# Side-chain substitutions in a minibinder against a Streptomyces LysR family regulator

The target was a LysR family transcriptional regulator from an unclassified Streptomyces.

Target sequence: MAISREHVRLCCDSTGITVATPSTTIGKSPVRNAATRSDLLAPERLRDLYERQGLDLNQIARMAGCCPATASALLAQTGVPLRGRPTLPSRPDITREWLHREYLLEQRDLTGLARERGVTLHHLTTMAKNLGFPIRIAAGRYNAIGHLDLPGPLSAAMRAVVMTPFALDRLRVITQVPGHATVAAAARAFYGGRSSALRQRIRGIEDAAGFAVIDRAKRPLVPTEQGRAFLHEAAGILRIADDA

Starting binder sequence: SLERLVHALQIFEYGENTKLEEARRIRRARRKGKPLSEEELEKLKEERREKLSRLREKYEKAREEEEEEEEE

Here is the predicted structure of the unmutated complex.
Amino acid sequence: MAISREHVRLCCDSTGITVATPSTTIGKSPVRNAATRSDLLAPERLRDLYERQGLDLNQIARMAGCCPATASALLAQTGVPLRGRPTLPSRPDITREWLHREYLLEQRDLTGLARERGVTLHHLTTMAKNLGFPIRIAAGRYNAIGHLDLPGPLSAAMRAVVMTPFALDRLRVITQVPGHATVAAAARAFYGGRSSALRQRIRGIEDAAGFAVIDRAKRPLVPTEQGRAFLHEAAGILRIADDA
Amino acid sequence: SLERLVHALQIFEYGENTKLEEARRIRRARRKGKPLSEEELEKLKEERREKLSRLREKYEKAREEEEEEEEE
Repeated sequence: MAISREHVRLCCDSTGITVATPSTTIGKSPVRNAATRSDLLAPERLRDLYERQGLDLNQIARMAGCCPATASALLAQTGVPLRGRPTLPSRPDITREWLHREYLLEQRDLTGLARERGVTLHHLTTMAKNLGFPIRIAAGRYNAIGHLDLPGPLSAAMRAVVMTPFALDRLRVITQVPGHATVAAAARAFYGGRSSALRQRIRGIEDAAGFAVIDRAKRPLVPTEQGRAFLHEAAGILRIADDA
Repeated sequence: SLERLVHALQIFEYGENTKLEEARRIRRARRKGKPLSEEELEKLKEERREKLSRLREKYEKAREEEEEEEEE
């Protein structure tokens, strides 16, 4: 693969997305560094470095003169699946069962758990991934709830919804919507008049479920055909929660 | 089982709700110039631990019943 010193691009800037480049300019004295960096950032070269040669993101970033986040983004654009971090030595006091008990059931902070075991938070999350208990902090408890075996009788839509934050509250809210003249009327009746917030809550459930649950073209509001089955399933879950 | 899932959802929902309520009460007390005492803070944390412990017991009981059914 040839890279022209005149057409290199551009563009190491992460905004460029495409490496197509640039062109014209060309004949300029800084070309030496641009050609080298452009060559290392080419999709085929990045794939070769990462997949074939086995370099990690820190190594690639150092070679290209960018941060590891930039290297990760560029590799992701090539479609290459990214590997996890290197495996750390195991610790007998940090186990999958300990994480299940302390992080999931006891609801303890990861920072405190890391401190108890004498490791950094980053170290703990890396070890958790190696134990088959990956924790993505942006997902919060729902990253962790995926470590539970979900019961087989749940529909695919309900499986997706129970993985969302405050799932029980969301189910209680959406089951109360049918029968009201509008979403605004429902919000006045049971949601403190906060109709914009109620619309967002319904949309979030429907986005997770993959279909509309409430038929908003009807007055009063009624479930859609798929929504009827979903709300019936939700009622069963809520009965168990209320009997507990 | 579905019972185990429901108890897990209750644990997560209760855990998050009490963290938010604690943060709100601490901020309100600080704004009024009367920060919560160590005793008040410890009482809140103890109540949270007790409720979570009861929910955890229900979760574990449901899990044990599932294992018995599988061994059947």

All structures and binding outcomes below were predicted by computer, and none was measured.

## 1. G15Q

G15, in the binder's first helix, only grazed target Q107. G15Q likely made the binder looser than its parent, the starting design. Q15 rested against Q107, as did binder F12, while binder I11 and L52 lost touch with it. The added side chain may have displaced existing packing.

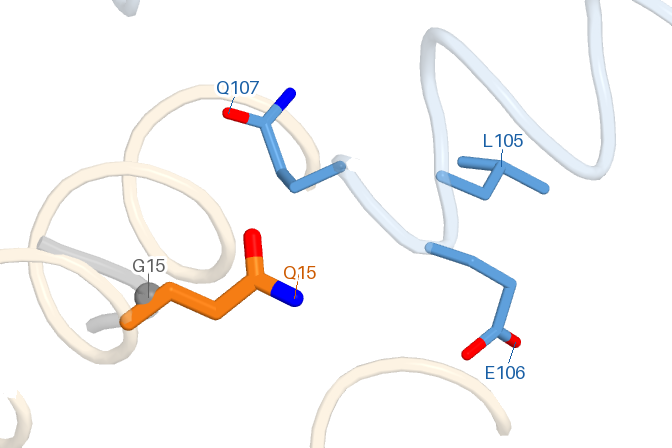
G15Q near target L105, E106 and Q107, with the old side chain in gray, the new one in orange and target residues in blue. The close-ups each come from a single predicted structure, whose polar contacts are dashed; the description keeps to bonds found in a majority of the models.

## 2. K58Y

K58, in the binder's second helix, lay at the edge of contact with target A244. With K58Y in place, the parent was predicted to be by far the better binder. The candidate could not be placed reliably on the target, and so marginal an original contact did not explain the loss.

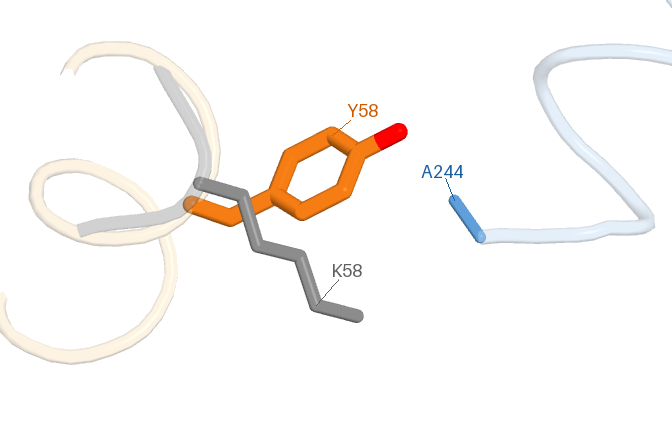
K58Y overlaid on the parent's pose, beside target A244.

## 3. I11K

Binder I11, in the first helix, lay against target L105 and Q107. The I11K candidate was expected to bind far less avidly than the parent. No dependable complex emerged. A flexible, charged lysine was probably a poor replacement for a branched hydrocarbon next to the target's leucine.

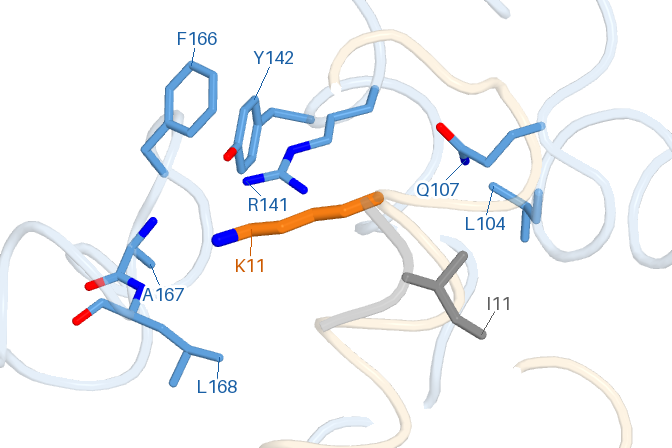
I11K overlaid on the parent's pose, with target L104, Q107 and nearby residues.

## 4. L5Y and N17L

In the binder's first helix, L5 contacted target L150, P151 and L154, and N17 brushed target F166. With both substitutions, predicted binding improved, and this candidate became the parent.

Y5 reached target I145, L148, L150 and V162, and L17 settled against F166. Binder F12 gained target N143, binder R56 formed a hydrogen bond to the backbone of target E106, and binder I11 lost Q107. Both new side chains plausibly covered more nonpolar surface, but neither was tested alone.

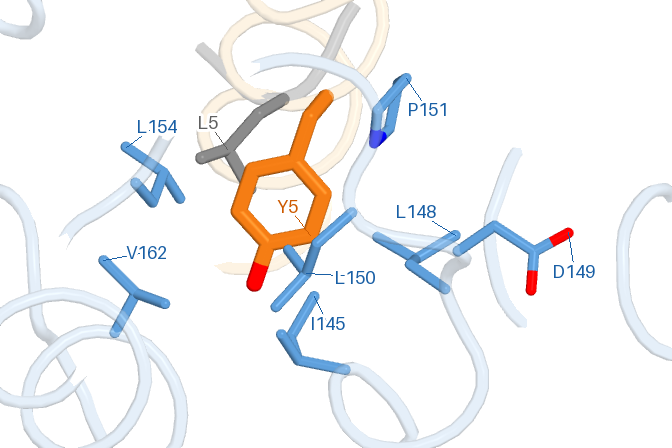
L5Y among target I145, L148, L150, P151, L154 and V162.

## 5. E13L

Binder E13 lay along target F166, A167 and L168 and hydrogen-bonded to the backbone of the latter two. On this prediction, E13L made binding much weaker. The candidate's position on the target was uncertain. A leucine side chain cannot accept hydrogen bonds, so the substitution probably removed a polar anchor at the start of this target helix.

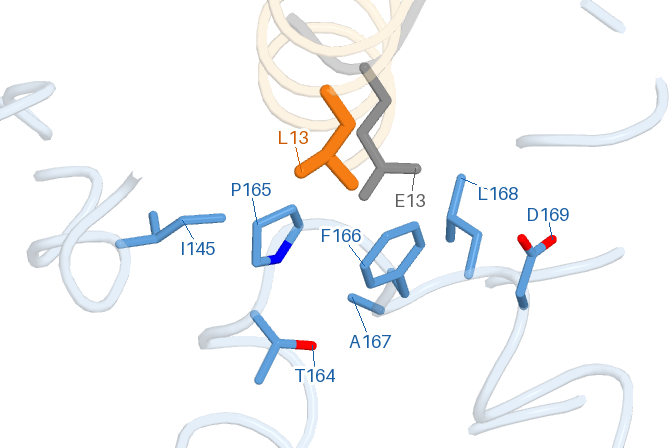
E13L beside target F166, A167, L168 and D169.

## 6. K19L and L20I

Binder K19 made only fleeting contact with target Q107, as did binder L20 with target R141 and F166. As a result of the two substitutions, predicted affinity decreased.

L19 found no consistent partner, and I20 skimmed G140 and F166. Binder F12 exchanged target Y103 and N143 for P134 and R136, I11 regained Q107, and R56 lost its hydrogen bond to the E106 backbone. The pair seemed to disturb other contacts while burying little new surface, though their separate effects were unknown.

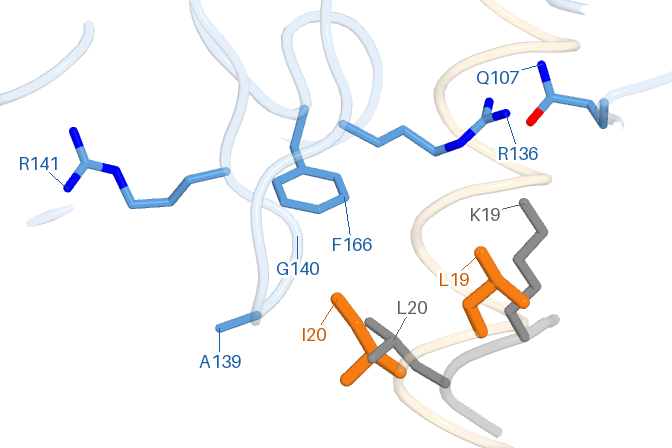
K19L and L20I with target Q107, G140, R141 and F166.

## 7. L9I and R56K

Binder L9 sat against target I145 and L168. Binder R56, in the second helix, contacted target L105 and E106, hydrogen-bonded to their backbone and formed a salt bridge with E106. Together, L9I and R56K likely made the binder far looser than the parent.

No trustworthy pose was obtained. Isoleucine branches closer to the backbone than leucine, and lysine keeps arginine's charge but offers fewer hydrogen-bond donors. Either difference could have been responsible.

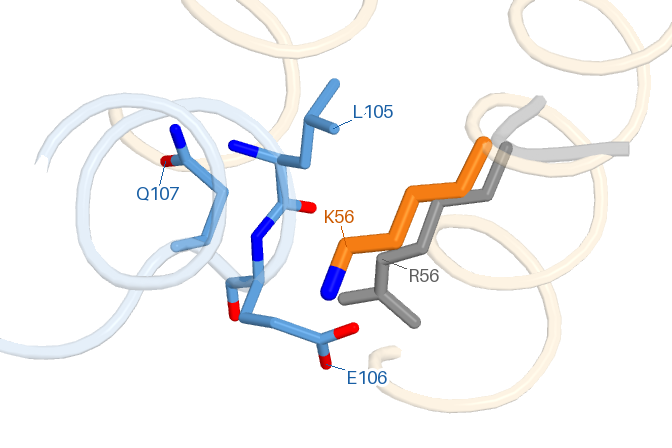
R56K overlaid on the parent's pose, near target L105, E106 and Q107.

## 8. E16L

Binder E16, in the first helix, leaned on target F166. With E16L in place, the parent was expected to remain the better binder. L16 kept that contact, binder E13 gained a hydrogen bond to the F166 backbone, and binder F12 lost target Y103. Added hydrophobicity may not have compensated for losing a negative charge near target R141.

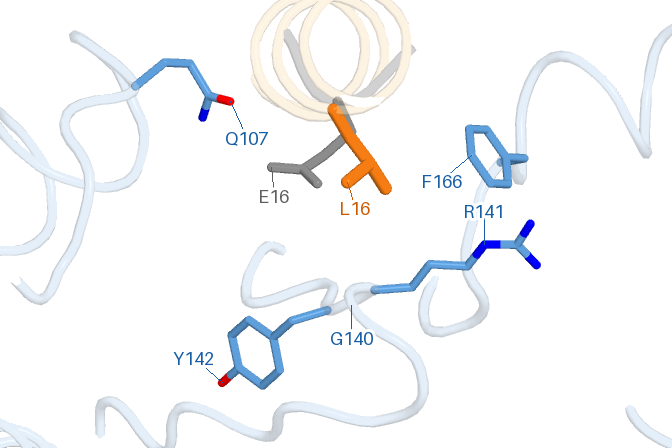
E16L near target Q107, G140, R141, Y142 and F166.

## 9. I11V

In the parent, binder I11 contacted target L105. The I11V candidate was predicted to bind less avidly. V11 still met L105, and the other contacts were unchanged. Being one carbon smaller, valine may have covered the leucine less fully. As with I11K, the result suggested that this arrangement favored a sizeable nonpolar residue here.

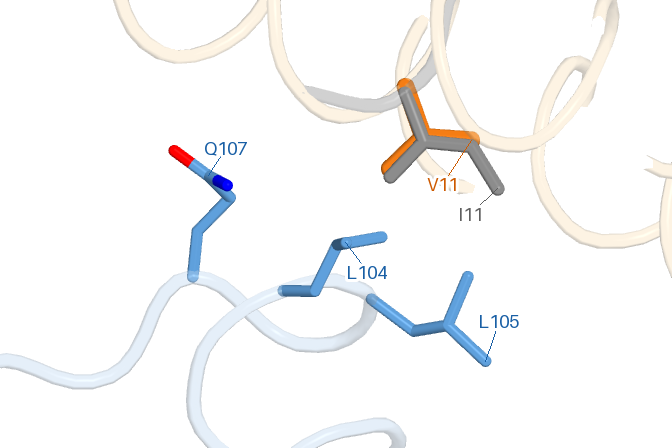
I11V beside target L104, L105 and Q107.

## 10. F12P

Binder F12 nestled among target Y103, L104, Y142 and N143. With F12P, predicted binding deteriorated sharply, and the complex could not be modelled with confidence. Proline removed the aromatic ring and, lacking a backbone NH, probably also distorted the binder's first helix.

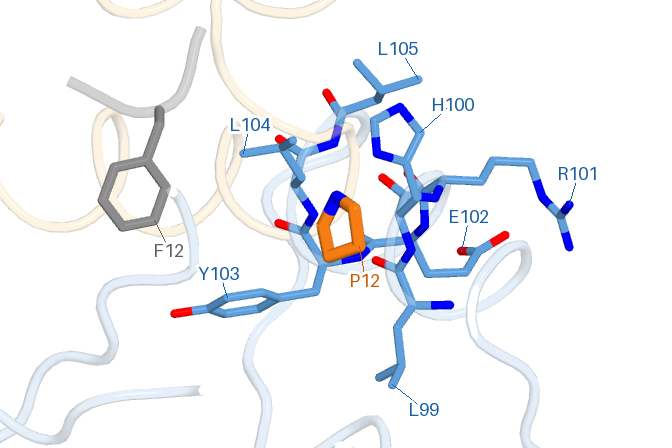
F12P overlaid on the parent's pose, with target residues L99 to L105.

## 11. Q10Y

Binder Q10 contacted target L168 and A241 and hydrogen-bonded to the A241 backbone. On this prediction, Q10Y left binding about the same, and the parent was retained.

Y10 kept both neighbors without the hydrogen bond. Binder H7 gained target I240, while R56 lost its bond to the E106 backbone. Extra packing may have offset the lost polar interactions.

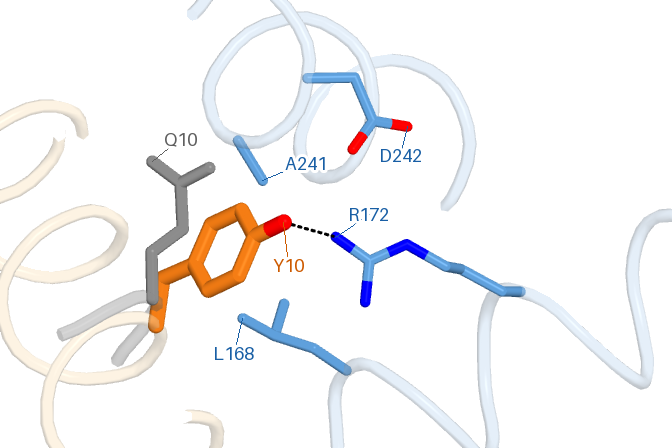
Q10Y near target L168, R172, A241 and D242.

## 12. K58M

Binder K58 was barely within reach of target D243 and A244, at the end of the chain. As a result of K58M, predicted affinity decreased steeply. M58 made firmer contact with A244, so lost packing was no explanation. Both this substitution and K58Y removed a positive charge near the target's acidic end, which may have mattered.

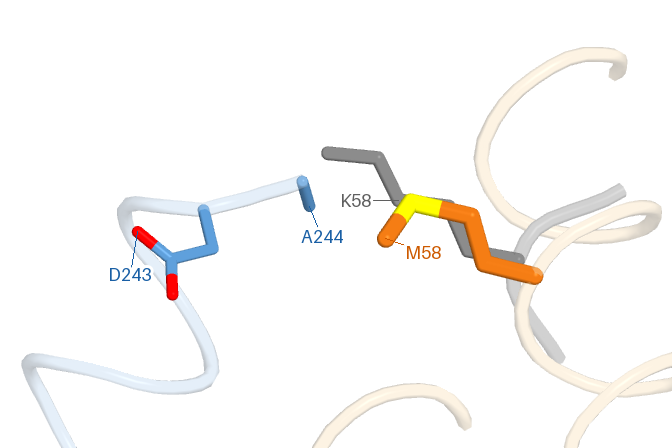
K58M beside target D243 and A244.

## 13. F12Y and L20M

Binder F12 was surrounded by target Y103, L104, Y142 and N143, whereas binder L20 only brushed R141 and F166. F12Y with L20M likely made the binder much looser than the parent.

The candidate had no well-defined pose. The added hydroxyl may have been hard to accommodate at the closely packed position 12, but a contribution from L20M could not be excluded.

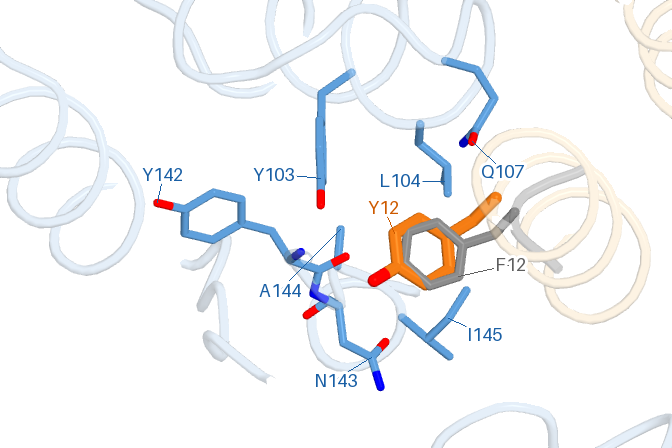
F12Y overlaid on the parent's pose, among target Y103, L104, Y142, N143 and I145.

## 14. E16Q and R48A

Binder E16 rested on target F166, and R48, in the second helix, grazed target Q107. With both substitutions, the parent was predicted to be the better binder.

Q16 contacted target R136 and F166, while A48 had no lasting partner. Binder F12 traded target N143 for P134, and binder K19 formed a salt bridge with target D109. As with E16L, removing an acid near target arginines may have been costly, although R48A could also have contributed.

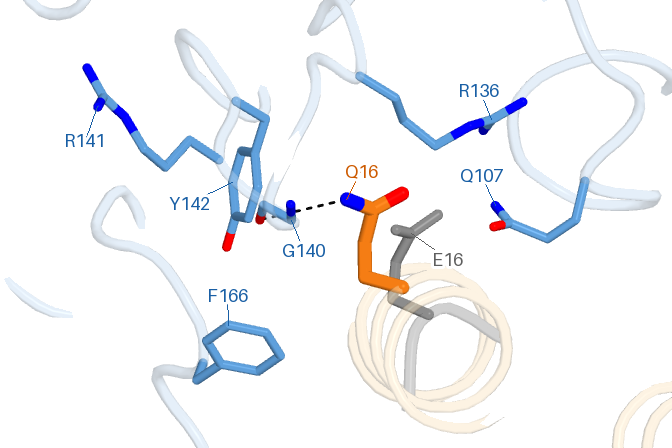
E16Q near target R136, G140, R141, Y142 and F166.

## 15. R56N and Y59W

Binder R56 lay against target L105 and E106, bonded to their backbone and paired with the E106 carboxylate. One turn along, binder Y59 contacted L105 and hydrogen-bonded to target H100. The double substitution was expected to bind far less avidly than the parent.

No reliable binding position was found. Asparagine may have been too short to supply replacement contacts, or tryptophan, bulkier and without the hydroxyl, may have fitted poorly.

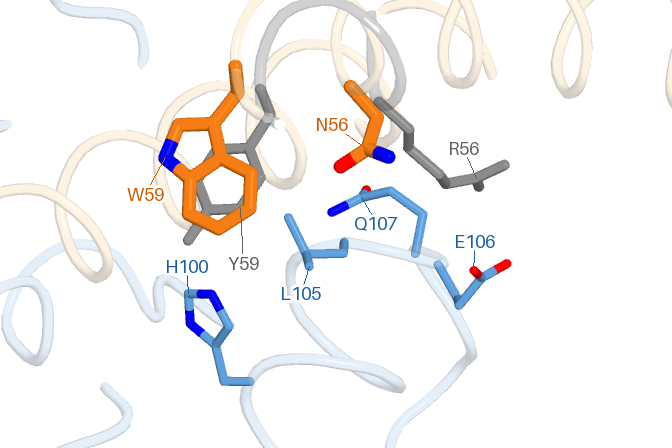
R56N and Y59W overlaid on the parent's pose, with target H100, L105, E106 and Q107.

## 16. R56F

Binder R56 contacted target L105 and E106 through packing, hydrogen bonds to their backbone and a salt bridge to E106. With R56F alone, predicted binding improved greatly, and the substitution was kept.

The binder shifted on the target, and F56 lodged against H100, L104, F133 and P134. Binder R4 gained target L148, F12 exchanged Y142 and N143 for P134 and I135, and I11 left L105. The arginine's polar contacts were thus replaceable. The ring probably reached a largely nonpolar patch that lysine or asparagine would have suited less well.

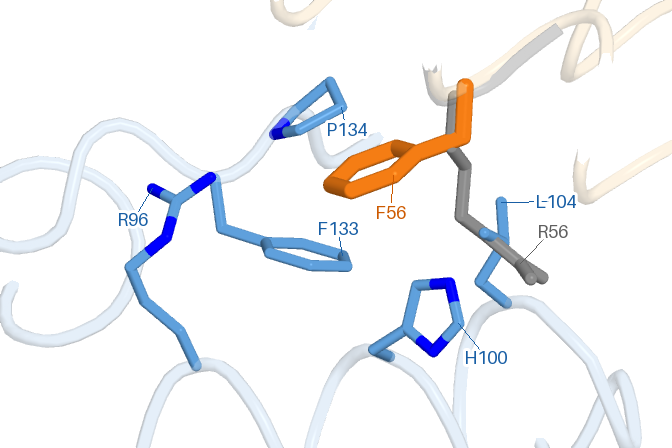
R56F with the earlier binder overlaid on the new pose, among target R96, H100, L104, F133 and P134.

## Final design

The best design carried L5Y, N17L and R56F. It had a confidently modelled interface and was predicted to bind far better than the starting design.

Final binder sequence: SLERYVHALQIFEYGELTKLEEARRIRRARRKGKPLSEEELEKLKEERREKLSRLFEKYEKAREEEEEEEEE

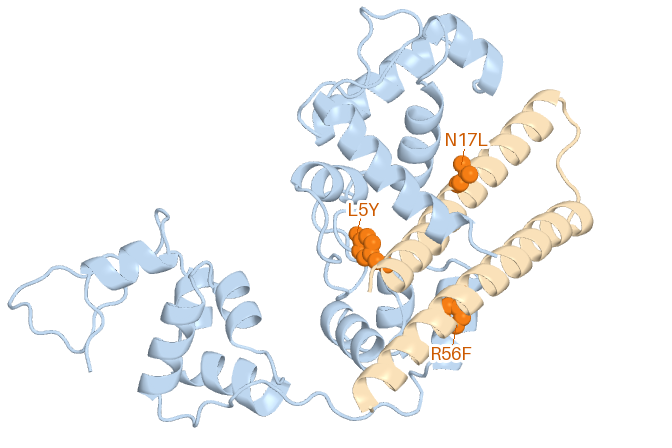
The final complex, with the target in pale blue, the binder in pale orange and side chains that differ from the start as orange spheres.

## What the predictions favored

The predictions favored aromatic and aliphatic side chains facing the target's nonpolar patches. The clearest gain came from binder F56, against target H100, L104, F133 and P134. On the first helix, Y5 covered target I145, L148, L150, P151 and V162, L9 met I145 and L168, and F12 lay among Y103, P134, I135, R136 and I145. Y5 arrived together with L17, which made no notable contact in the final pose.

Polar residues were favored at specific sites. Binder E13 bonded to the backbone of target A167 and L168, and in the final complex E16 paired with target R136 and K58 bonded to the D243 backbone. Position 10 accepted glutamine or tyrosine.

The predictions argued against leucine at binder positions 13 or 16, tyrosine or methionine at 58, and proline at 12. Glutamine at 15 and lysine or valine at 11 were also disfavored, although all of these were tested before the pose shifted. An added contact was not enough by itself, particularly when it came at the cost of a useful charge or existing packing.